# Substituting side chains at a nanobody–ApaG domain interface

The target is an ApaG domain-containing protein, and the binder is a nanobody, a single antibody domain that makes contact mostly through three loops, CDR1 to CDR3.

Target sequence: MVTKVTKGIKISVETKFEGSIYREHQLFQAFSYTITIENLSKDTIQLLNRFWEIRDALKLPEYVEGEGVIGKKPVIPPQQKHSYSSGCLLSSPIGSMNGYYEMLNFSTGKTFKVSIPNFKLSAPFILN

Starting nanobody sequence: EVQLVESGGGLVQAGGSLRLSCVASGITSPSDFMAWYRQPPGNERDWVATILVDNPDYADSVKGRFTVSRDNAKNTLYLQMNSLEPEDTATYYCWDFGHKIWGQGTLVTVSS

Computed backbone of the complex, before any changes:
């Protein structure tokens, strides 16, 4: 589990190797991750957008962006948290992800970025 | 112990729809990474769809016609099959990547 705090917003990430799948004559490694977003600030915030950089050891970095998370734009009052899970496929057994969320602060009416700490994705069969 | 039981198969005319269910039972929940496979008569078992957490992916031959989803409260994986074609005729199996178990399968027959 990795954790980072940006402007009173705590991001924690847990990862899991889910298995391998062979499809279209290519092997992929599946990983899941659980993000916990805890609002330690005094202001209510809302997650608006997500931005990801995905590093697969055998490929150039891939960039993904989108609105919300899992079809939602959660509103997180002070001292509350929101958790969600998602996953990704890598073509290699090792990689990493990092990124940020764009949040709205309800007290200021302004958006701000909250960093997602870099986390590694590694299949257990490569660890000795 | 975890067991997977598929249901919802049957005989349907081309252009029809079916919804398959895969219910997981036992002392643990189904894994976050699950799949549907199918075995046409006399052929090898082919990948149809995966779901990784709530992220679906599909074989090209079913993309746009099939939808995989899950209901975590019911420990159930679904496969909604629309616009069925005779080549979709197969025994459909669910697979749990974490527990490494297959269901017993449910037969889908699509008549022309």

Nothing here was measured: the structures are modelled, and each change in binding is inferred from how well a structure prediction model rates the interface. Residues are numbered sequentially along each chain, so the nanobody numbers don't follow an antibody scheme.

## The site

The nanobody is modelled against a patch of target strands: E18 to R23, A30 to Y33, and S85 to L89. E24 and I70, in loops, lie at its margins. The patch mixes greasy side chains (I21, A30, F31, L89) with small polar ones (S20, S85, S86) and a few charges (E18, R23, E24).

In the starting design, binder F33 in CDR1 rests against target E18, G19, I21 and A30. Binder F97 in CDR3 covers S20 and I21, and framework residue W47 lies against I21 and R23. In CDR2, L52 reaches E18, A30, F31, G87 and C88, while V53 contacts S85 and S86. N55 hydrogen-bonds to S86 and to the backbone of G87, and D57 forms a salt bridge with R23. Two binder acids sit near target acids: D32 near E18, and D60 near E24.

Each variant below changes the working design, which is the best sequence so far. A substitution is carried forward only if the prediction improves.

## F33V + V53I

The sequence containing F33V + V53I is predicted to bind the target much more loosely. The working design remains the starting sequence.

F33 is the CDR1 ring against E18, G19, I21 and A30, and V53 is the CDR2 side chain against S85 and S86. The variant's modelled complex is too uncertain to show what replaces those contacts. Valine is much smaller than phenylalanine, so lost contact area at 33 is a plausible reason, but the pair can't say how much each substitution contributes.

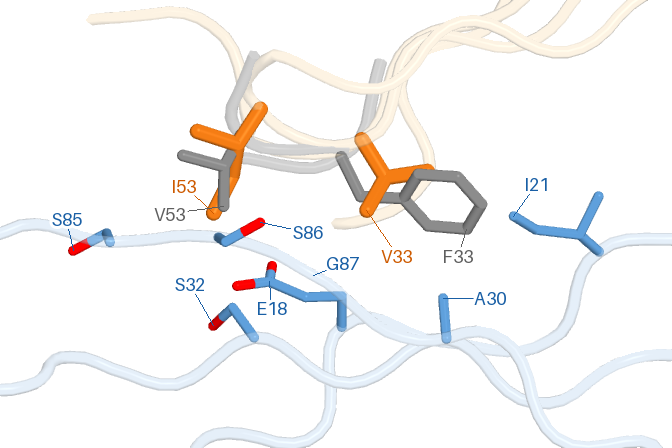
F33V and V53I near target residues E18, I21, A30, S85 and S86, with the old side chains in gray, the new ones in orange and the target's residues in blue. Throughout, dashed lines are the polar contacts of just the one model drawn; some don't hold up in repeat predictions, and the text doesn't count them.

## F33L

F33L is predicted to weaken binding, by a clear but not extreme margin. It is not carried forward.

This variant tests position 33 alone. Leucine is greasy like phenylalanine, but it is smaller and has no aromatic ring. The original ring touches E18, G19, I21 and A30; the new contacts can't be read with confidence. The likely inference is that greasiness alone doesn't replace the ring's broad, flat surface.

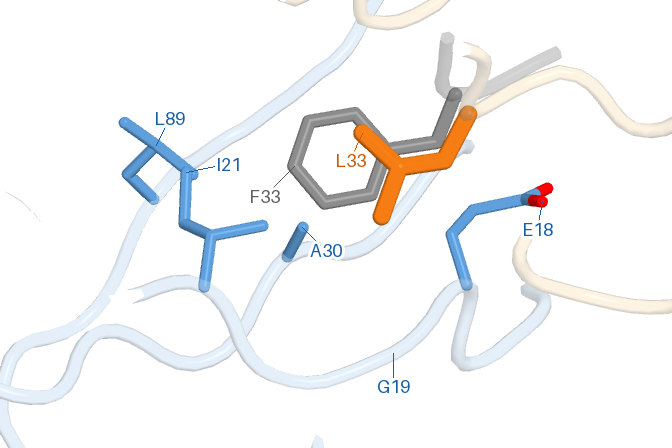
F33L beside target residues E18, G19, I21, A30 and L89.

## F33Y + D57N

Binding with F33Y + D57N is predicted to worsen sharply, so the working design stays as it was.

Tyrosine keeps the ring at 33 and adds a hydroxyl. Asparagine at 57 is close in size to aspartate but carries no charge, so it can't maintain the salt bridge that D57 makes with target R23. Losing that charge pairing is a reasonable partial explanation. The model gives no dependable arrangement for the variant, and the two effects can't be separated.

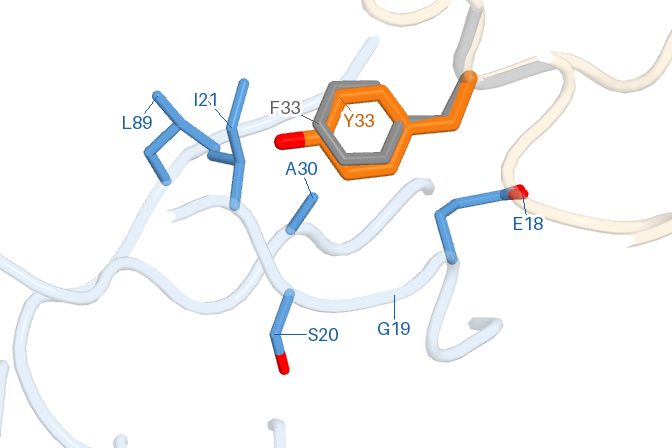
F33Y laid onto the earlier design's pose, near target residues E18, G19, S20, I21, A30 and L89.

## F33Y + L52I

The sequence containing F33Y + L52I is predicted to bind the target far more loosely. Neither substitution is kept.

In the working design, L52 is a central CDR2 contact, touching E18, A30, F31, G87 and C88. Isoleucine is equally greasy but branches closer to the backbone, so it may fill the same space less well. Tyrosine at 33 also brings a polar group to a largely greasy contact. Either change could matter, and the modelled interface is too unsure to choose between them.

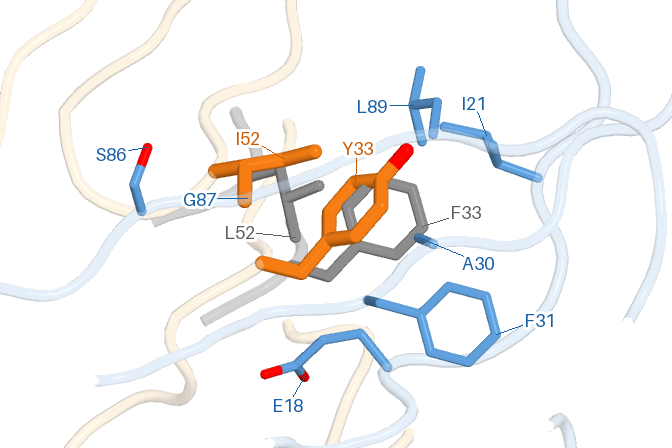
F33Y and L52I near target residues E18, I21, A30, F31, S86, G87 and L89.

## F33Y + D54S

F33Y + D54S is predicted to weaken binding severely, and the starting sequence is still the one to beat.

D54, in CDR2, makes only marginal contact with target I70, so there is little interaction for serine to lose. The ring at 33 has far more contact with the target. That makes the added hydroxyl of tyrosine the more natural suspect, though this is only an inference: the variant's contacts are unresolved, and the substitutions come together.

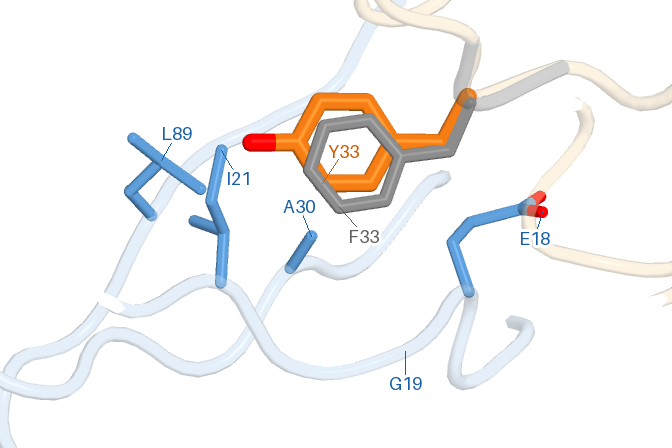
F33Y laid onto the earlier design's pose, near target residues E18, G19, I21, A30 and L89.

## N55L

Binding with N55L is predicted to improve clearly. The working design now carries L55.

The old asparagine, in CDR2, hydrogen-bonds to target S86 and to the backbone of G87. Leucine can make neither bond, and instead lies against G87. Nearby, binder D54 gains a hydrogen bond to S86, so that serine keeps a polar partner. A possible reading is that greasy contact at 55, along with the new bond from D54, more than repays the two lost bonds.

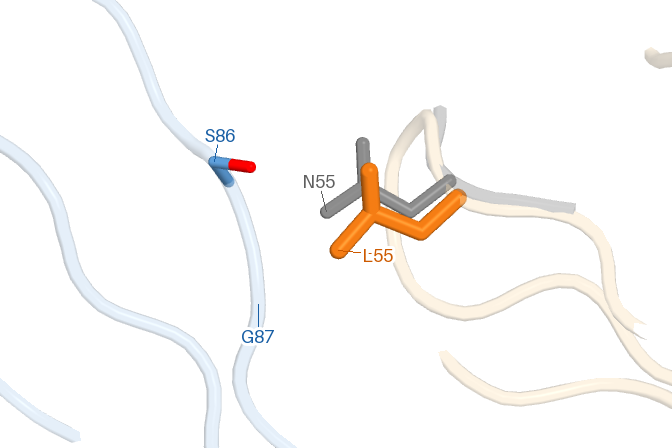
N55L beside target residues S86 and G87.

## F33H

The sequence containing F33H is predicted to bind the target much more loosely. The working design keeps F33.

Histidine is aromatic, but its ring is smaller and more polar than phenylalanine's. The ring it replaces sits against E18, G19, I21 and A30, and no reliable contacts emerge for the new one. Polarity is the likeliest problem, since a side chain that prefers water gains little by being buried against I21 and A30.

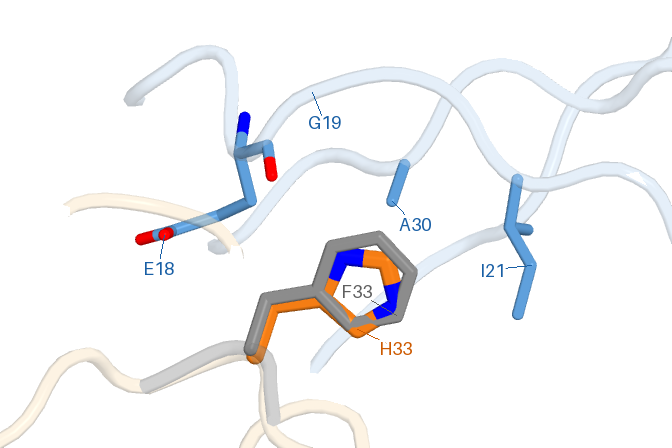
F33H near target residues E18, G19, I21 and A30.

## F97Y

F97Y is predicted to weaken binding by a large margin, and F97 stays.

F97 is the CDR3 contact with the target, resting on I21 in the current working design. Tyrosine differs from it by a single hydroxyl. The model doesn't settle on a trustworthy placement for the variant, so the contacts don't show the cause. One inference is that the added polar group is poorly accommodated beside a greasy isoleucine.

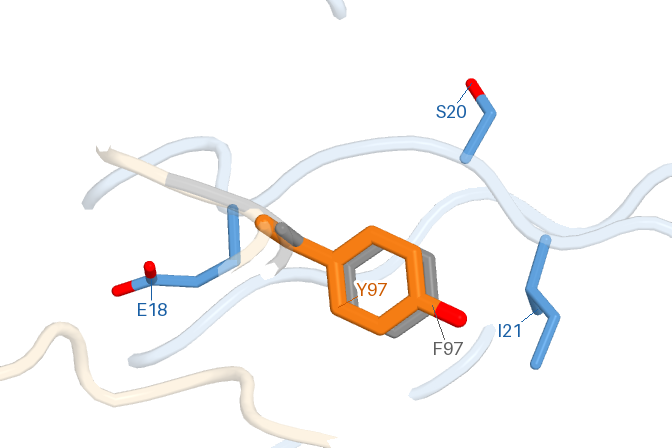
F97Y near target residues E18, S20 and I21.

## A59P + F97Y

Binding with A59P + F97Y is predicted to worsen greatly. The working design is unchanged.

A59, in CDR2, has no steady contact with the target. Proline there would act mainly by stiffening the nanobody's own backbone. F97Y again adds a hydroxyl to the ring facing I21, and that substitution alone already carries a large predicted penalty. It may account for much of this result, but the uncertain model leaves the share due to A59P unknown.

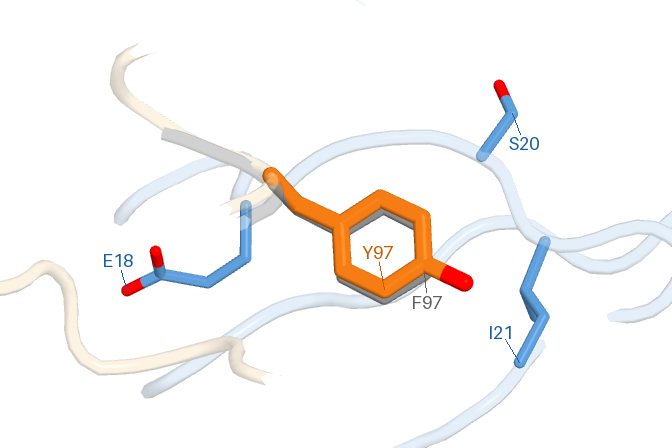
F97Y, from the variant that also carries A59P, near target residues E18, S20 and I21.

## V53D

The sequence containing V53D is predicted to bind the target far more loosely, so V53 is retained.

Valine at 53 is a small, greasy CDR2 side chain in contact with S85 and S86. Aspartate is similar in size but negatively charged. The serines could in principle hydrogen-bond to it, yet no confident arrangement appears. A likely reason is the cost of stripping water from a charge without a positive partner to compensate.

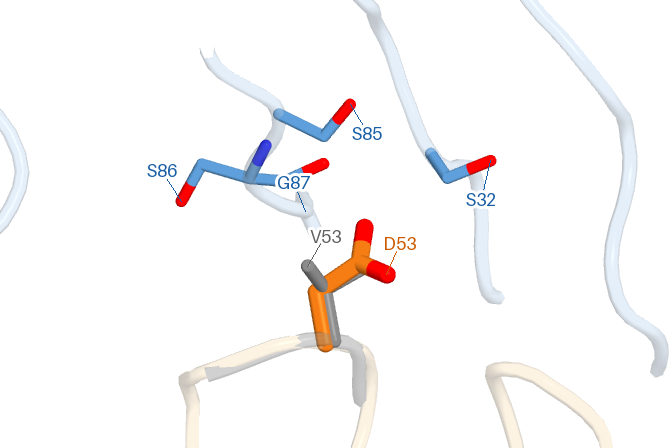
V53D laid onto the earlier design's pose, near target residues S32, S85, S86 and G87.

## S29K + D32S

S29K + D32S is predicted to improve binding clearly. Both substitutions, K29 and S32, join L55 in the working design.

Both lie in CDR1. D32 had placed a negative charge near target E18, which is also negative; serine removes the charge and makes only slight contact with E18. Position 29 has no steady target contact before or after. Relief of repulsion at E18 is the simplest inference, though the lysine's share is untested. The gain comes even though D54 loses its hydrogen bond to S86.

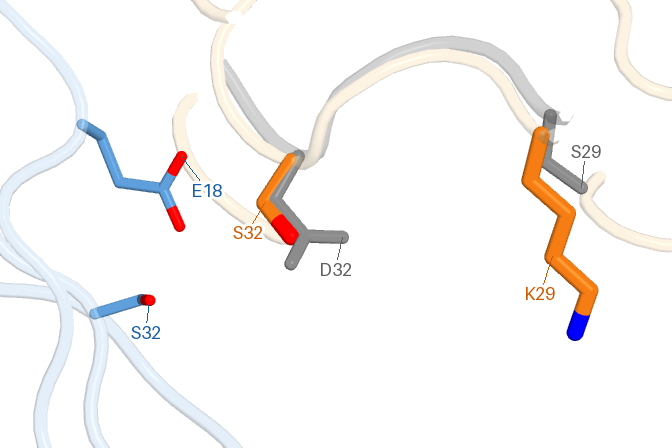
S29K and D32S near target residues E18 and S32.

## F33V

Binding with F33V is predicted to worsen drastically. The working design holds on to its phenylalanine.

Here the contacts can be read. F33 touches E18, G19, I21 and A30, while V33 keeps only E18. W47 also loses its contact with I21. Binder S32 gains a hydrogen bond and closer contact with E18, and D54 regains its bond to S86, but these additions don't rescue the prediction. The inference is that valine is too small to cover this greasy part of the target.

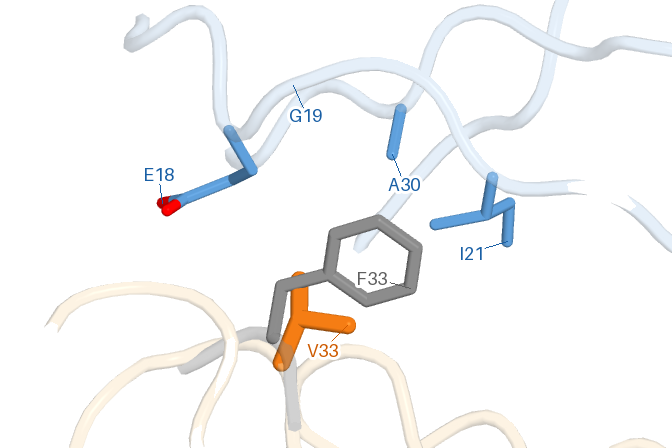
F33V beside target residues E18, G19, I21 and A30.

## F97L

The sequence containing F97L is predicted to bind the target much more loosely and is set aside.

F97 rests on I21; the smaller leucine contacts G19 instead. Other contacts thin out as well: F33 loses G19, W47 loses I21, and L52 loses E18. D54 picks up a hydrogen bond to S86, evidently not enough to compensate. It seems that the CDR3 ring supplies bulk that leucine can't, with effects reaching neighboring side chains.

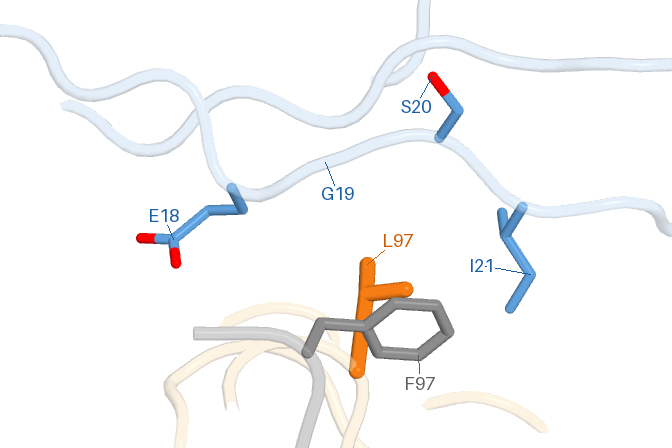
F97L near target residues E18, G19, S20 and I21.

## V53R

V53R is predicted to weaken binding heavily, leaving V53 in place.

Arginine is long and positively charged, whereas the valine it replaces is compact and greasy. V53 meets S85 and S86, neither of which offers a negative charge to pair with arginine. The variant's own contacts are too uncertain to interpret, but size and unpaired charge are both plausible reasons for the loss.

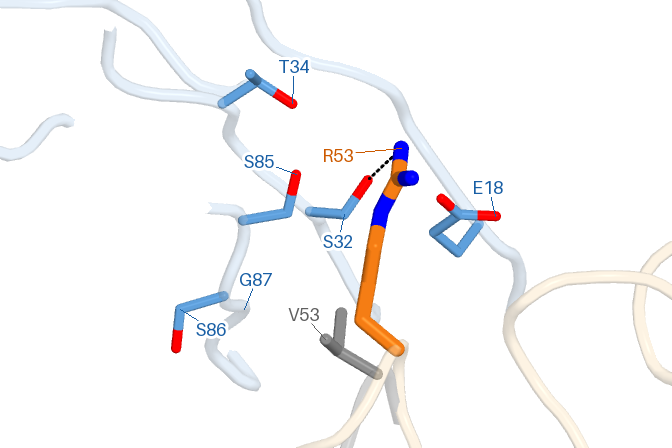
V53R near target residues E18, S32, T34, S85, S86 and G87.

## L55K

Binding with L55K is predicted to improve clearly again. The working design now has K29, S32 and K55.

Leucine's contact with G87 gives way to a hydrogen bond from the lysine side chain to the G87 backbone. Elsewhere, S32 settles against E18, while D54 contacts I70 and hydrogen-bonds to S86. Lysine combines a long greasy stem with a polar end, which may suit this spot better than leucine, a side chain that can't hydrogen-bond at all.

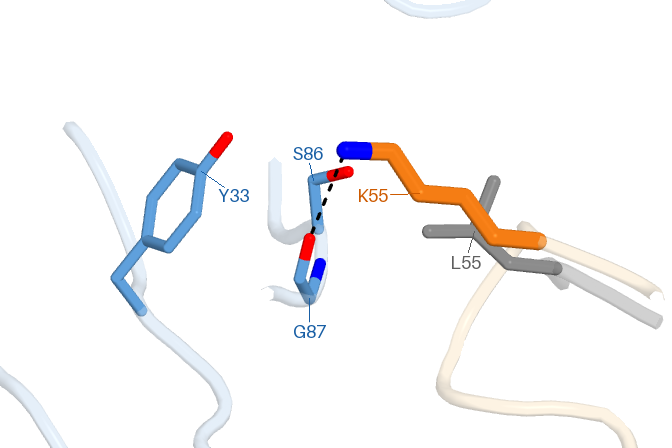
L55K near target residues Y33, S86 and G87.

## K29S + V53A

The sequence containing K29S + V53A is predicted to bind the target more loosely, a plain loss but not a drastic one. Both residues stay as they were.

K29S restores the original serine, and neither residue makes steady contact with the target. V53A trims a side chain that touches S85 and S86, leaving contact with S86 only. The smaller greasy surface at 53 offers a visible reason, but the loss of the lysine's charge may contribute too.

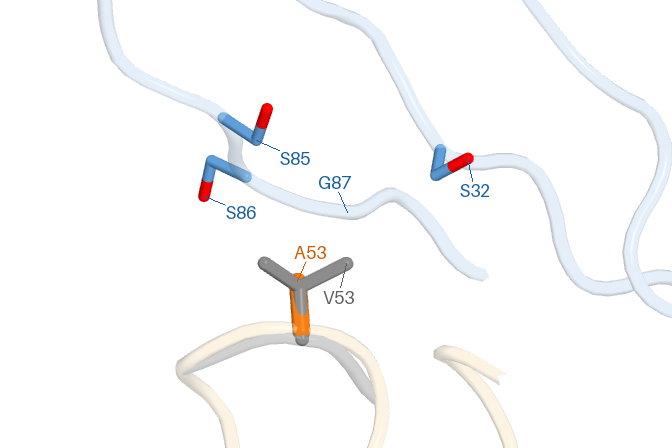
V53A, from the variant that also carries K29S, near target residues S32, S85, S86 and G87.

## T50P + F97G

T50P + F97G is predicted to weaken binding severely. The working design keeps T50 and F97.

F97 covers S20 and I21. Glycine has no side chain to do so, and comes only marginally near E18. P50 makes fuller contact with I21 than T50 did, and F33 gains S20, but W47 loses I21. Removing the CDR3 ring is the likely main loss, although proline's effect on the CDR2 backbone can't be excluded.

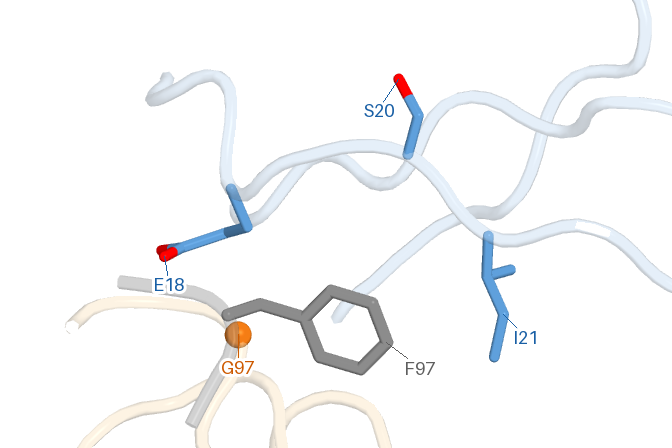
F97G, from the variant that also carries T50P, near target residues E18, S20 and I21.

## F33W

Binding with F33W is predicted to worsen greatly, so F33 remains.

The contacts don't explain this one. Tryptophan keeps all of phenylalanine's neighbors, E18, G19, I21 and A30, and adds S20. K55 even gains a hydrogen bond to S86; the only listed loss is the contact between S32 and E18. Perhaps the larger ring strains the fit in ways a list of contacts doesn't capture.

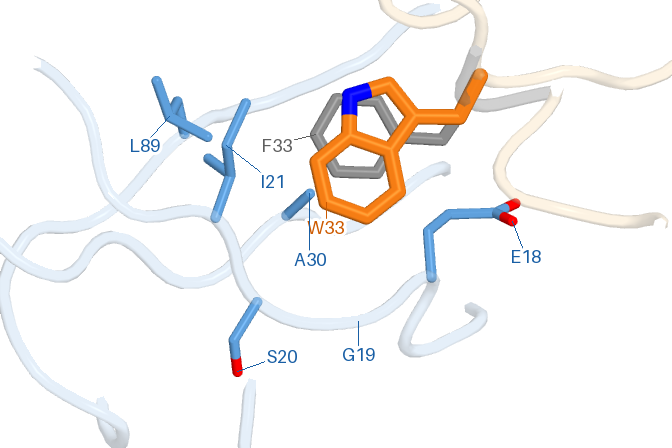
F33W near target residues E18, G19, S20, I21, A30 and L89.

## F33Q + T50S

The sequence containing F33Q + T50S is predicted to bind the target far more loosely. Neither substitution is adopted.

Glutamine trades the ring's contacts with E18, G19, I21 and A30 for one hydrogen bond to the E18 backbone. S50 keeps the same slight contact with I21 that T50 had. S32 gains a hydrogen bond to E18, and D57 gains further contact with R23. The probable reason for the loss is that polar glutamine can't replace greasy aromatic surface, though T50S isn't tested separately.

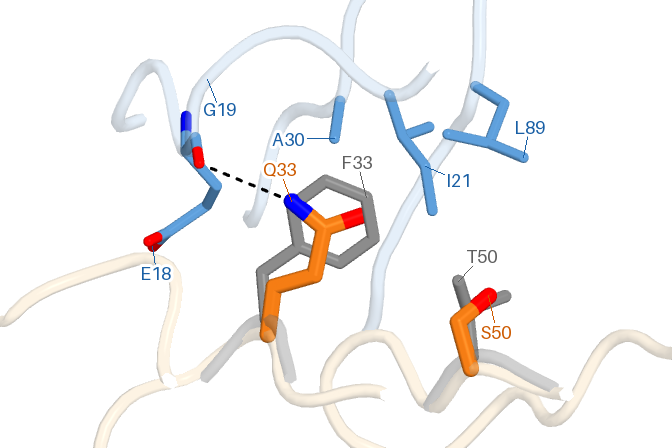
F33Q and T50S near target residues E18, G19, I21, A30 and L89.

## The best design

The best design is the variant that introduced L55K. It differs from the starting sequence by S29K, D32S and N55K, and is predicted to bind far more tightly than that sequence does.

Final nanobody sequence: EVQLVESGGGLVQAGGSLRLSCVASGITKPSSFMAWYRQPPGNERDWVATILVDKPDYADSVKGRFTVSRDNAKNTLYLQMNSLEPEDTATYYCWDFGHKIWGQGTLVTVSS

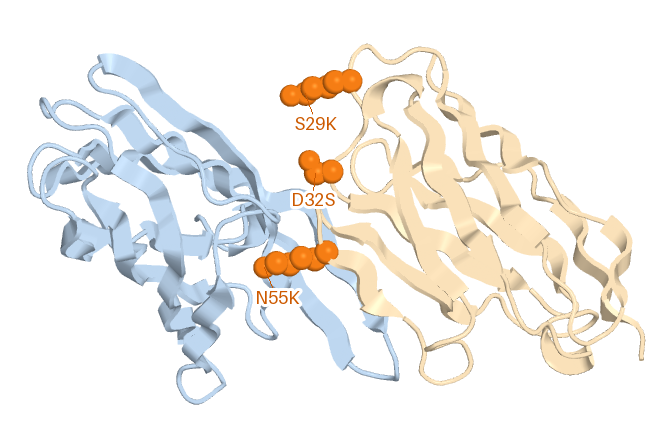
The whole final complex, with the target in pale blue, the binder in pale orange, and the side chains that differ from the start as orange spheres.

## What this target wants from a binder

The predictions favor phenylalanine at binder position 33, set against target E18, G19, I21 and A30. Valine, leucine, histidine and tryptophan each look worse on their own. Tyrosine and glutamine appear only in losing pairs. The position seems to want a greasy ring of one particular size, and tryptophan shows that more contacts need not mean a better prediction.

Position 97 also favors phenylalanine, over target S20 and I21. Tyrosine and leucine are each much worse alone, and glycine fails alongside T50P. At position 53, beside S85 and S86, the advice is to keep valine and avoid charge, whether negative or positive. Alanine and isoleucine were tried only in combination, so the ideal size there is less certain.

Position 55 rewards a longer side chain near G87: leucine is favored over asparagine, and lysine over leucine. Near E18, the predictions favor avoiding a negative charge at position 32, with the caution that D32S arrived together with S29K.

Some contacts remain only partly tested. L52, against the greasy middle of the site, and D57, paired with R23, are sensible to keep, but each was changed only alongside F33Y. W47, against I21 and R23, was never varied. Nor was D60, which still sits near the like-charged E24; a neutral or positive residue there would be a reasonable next test.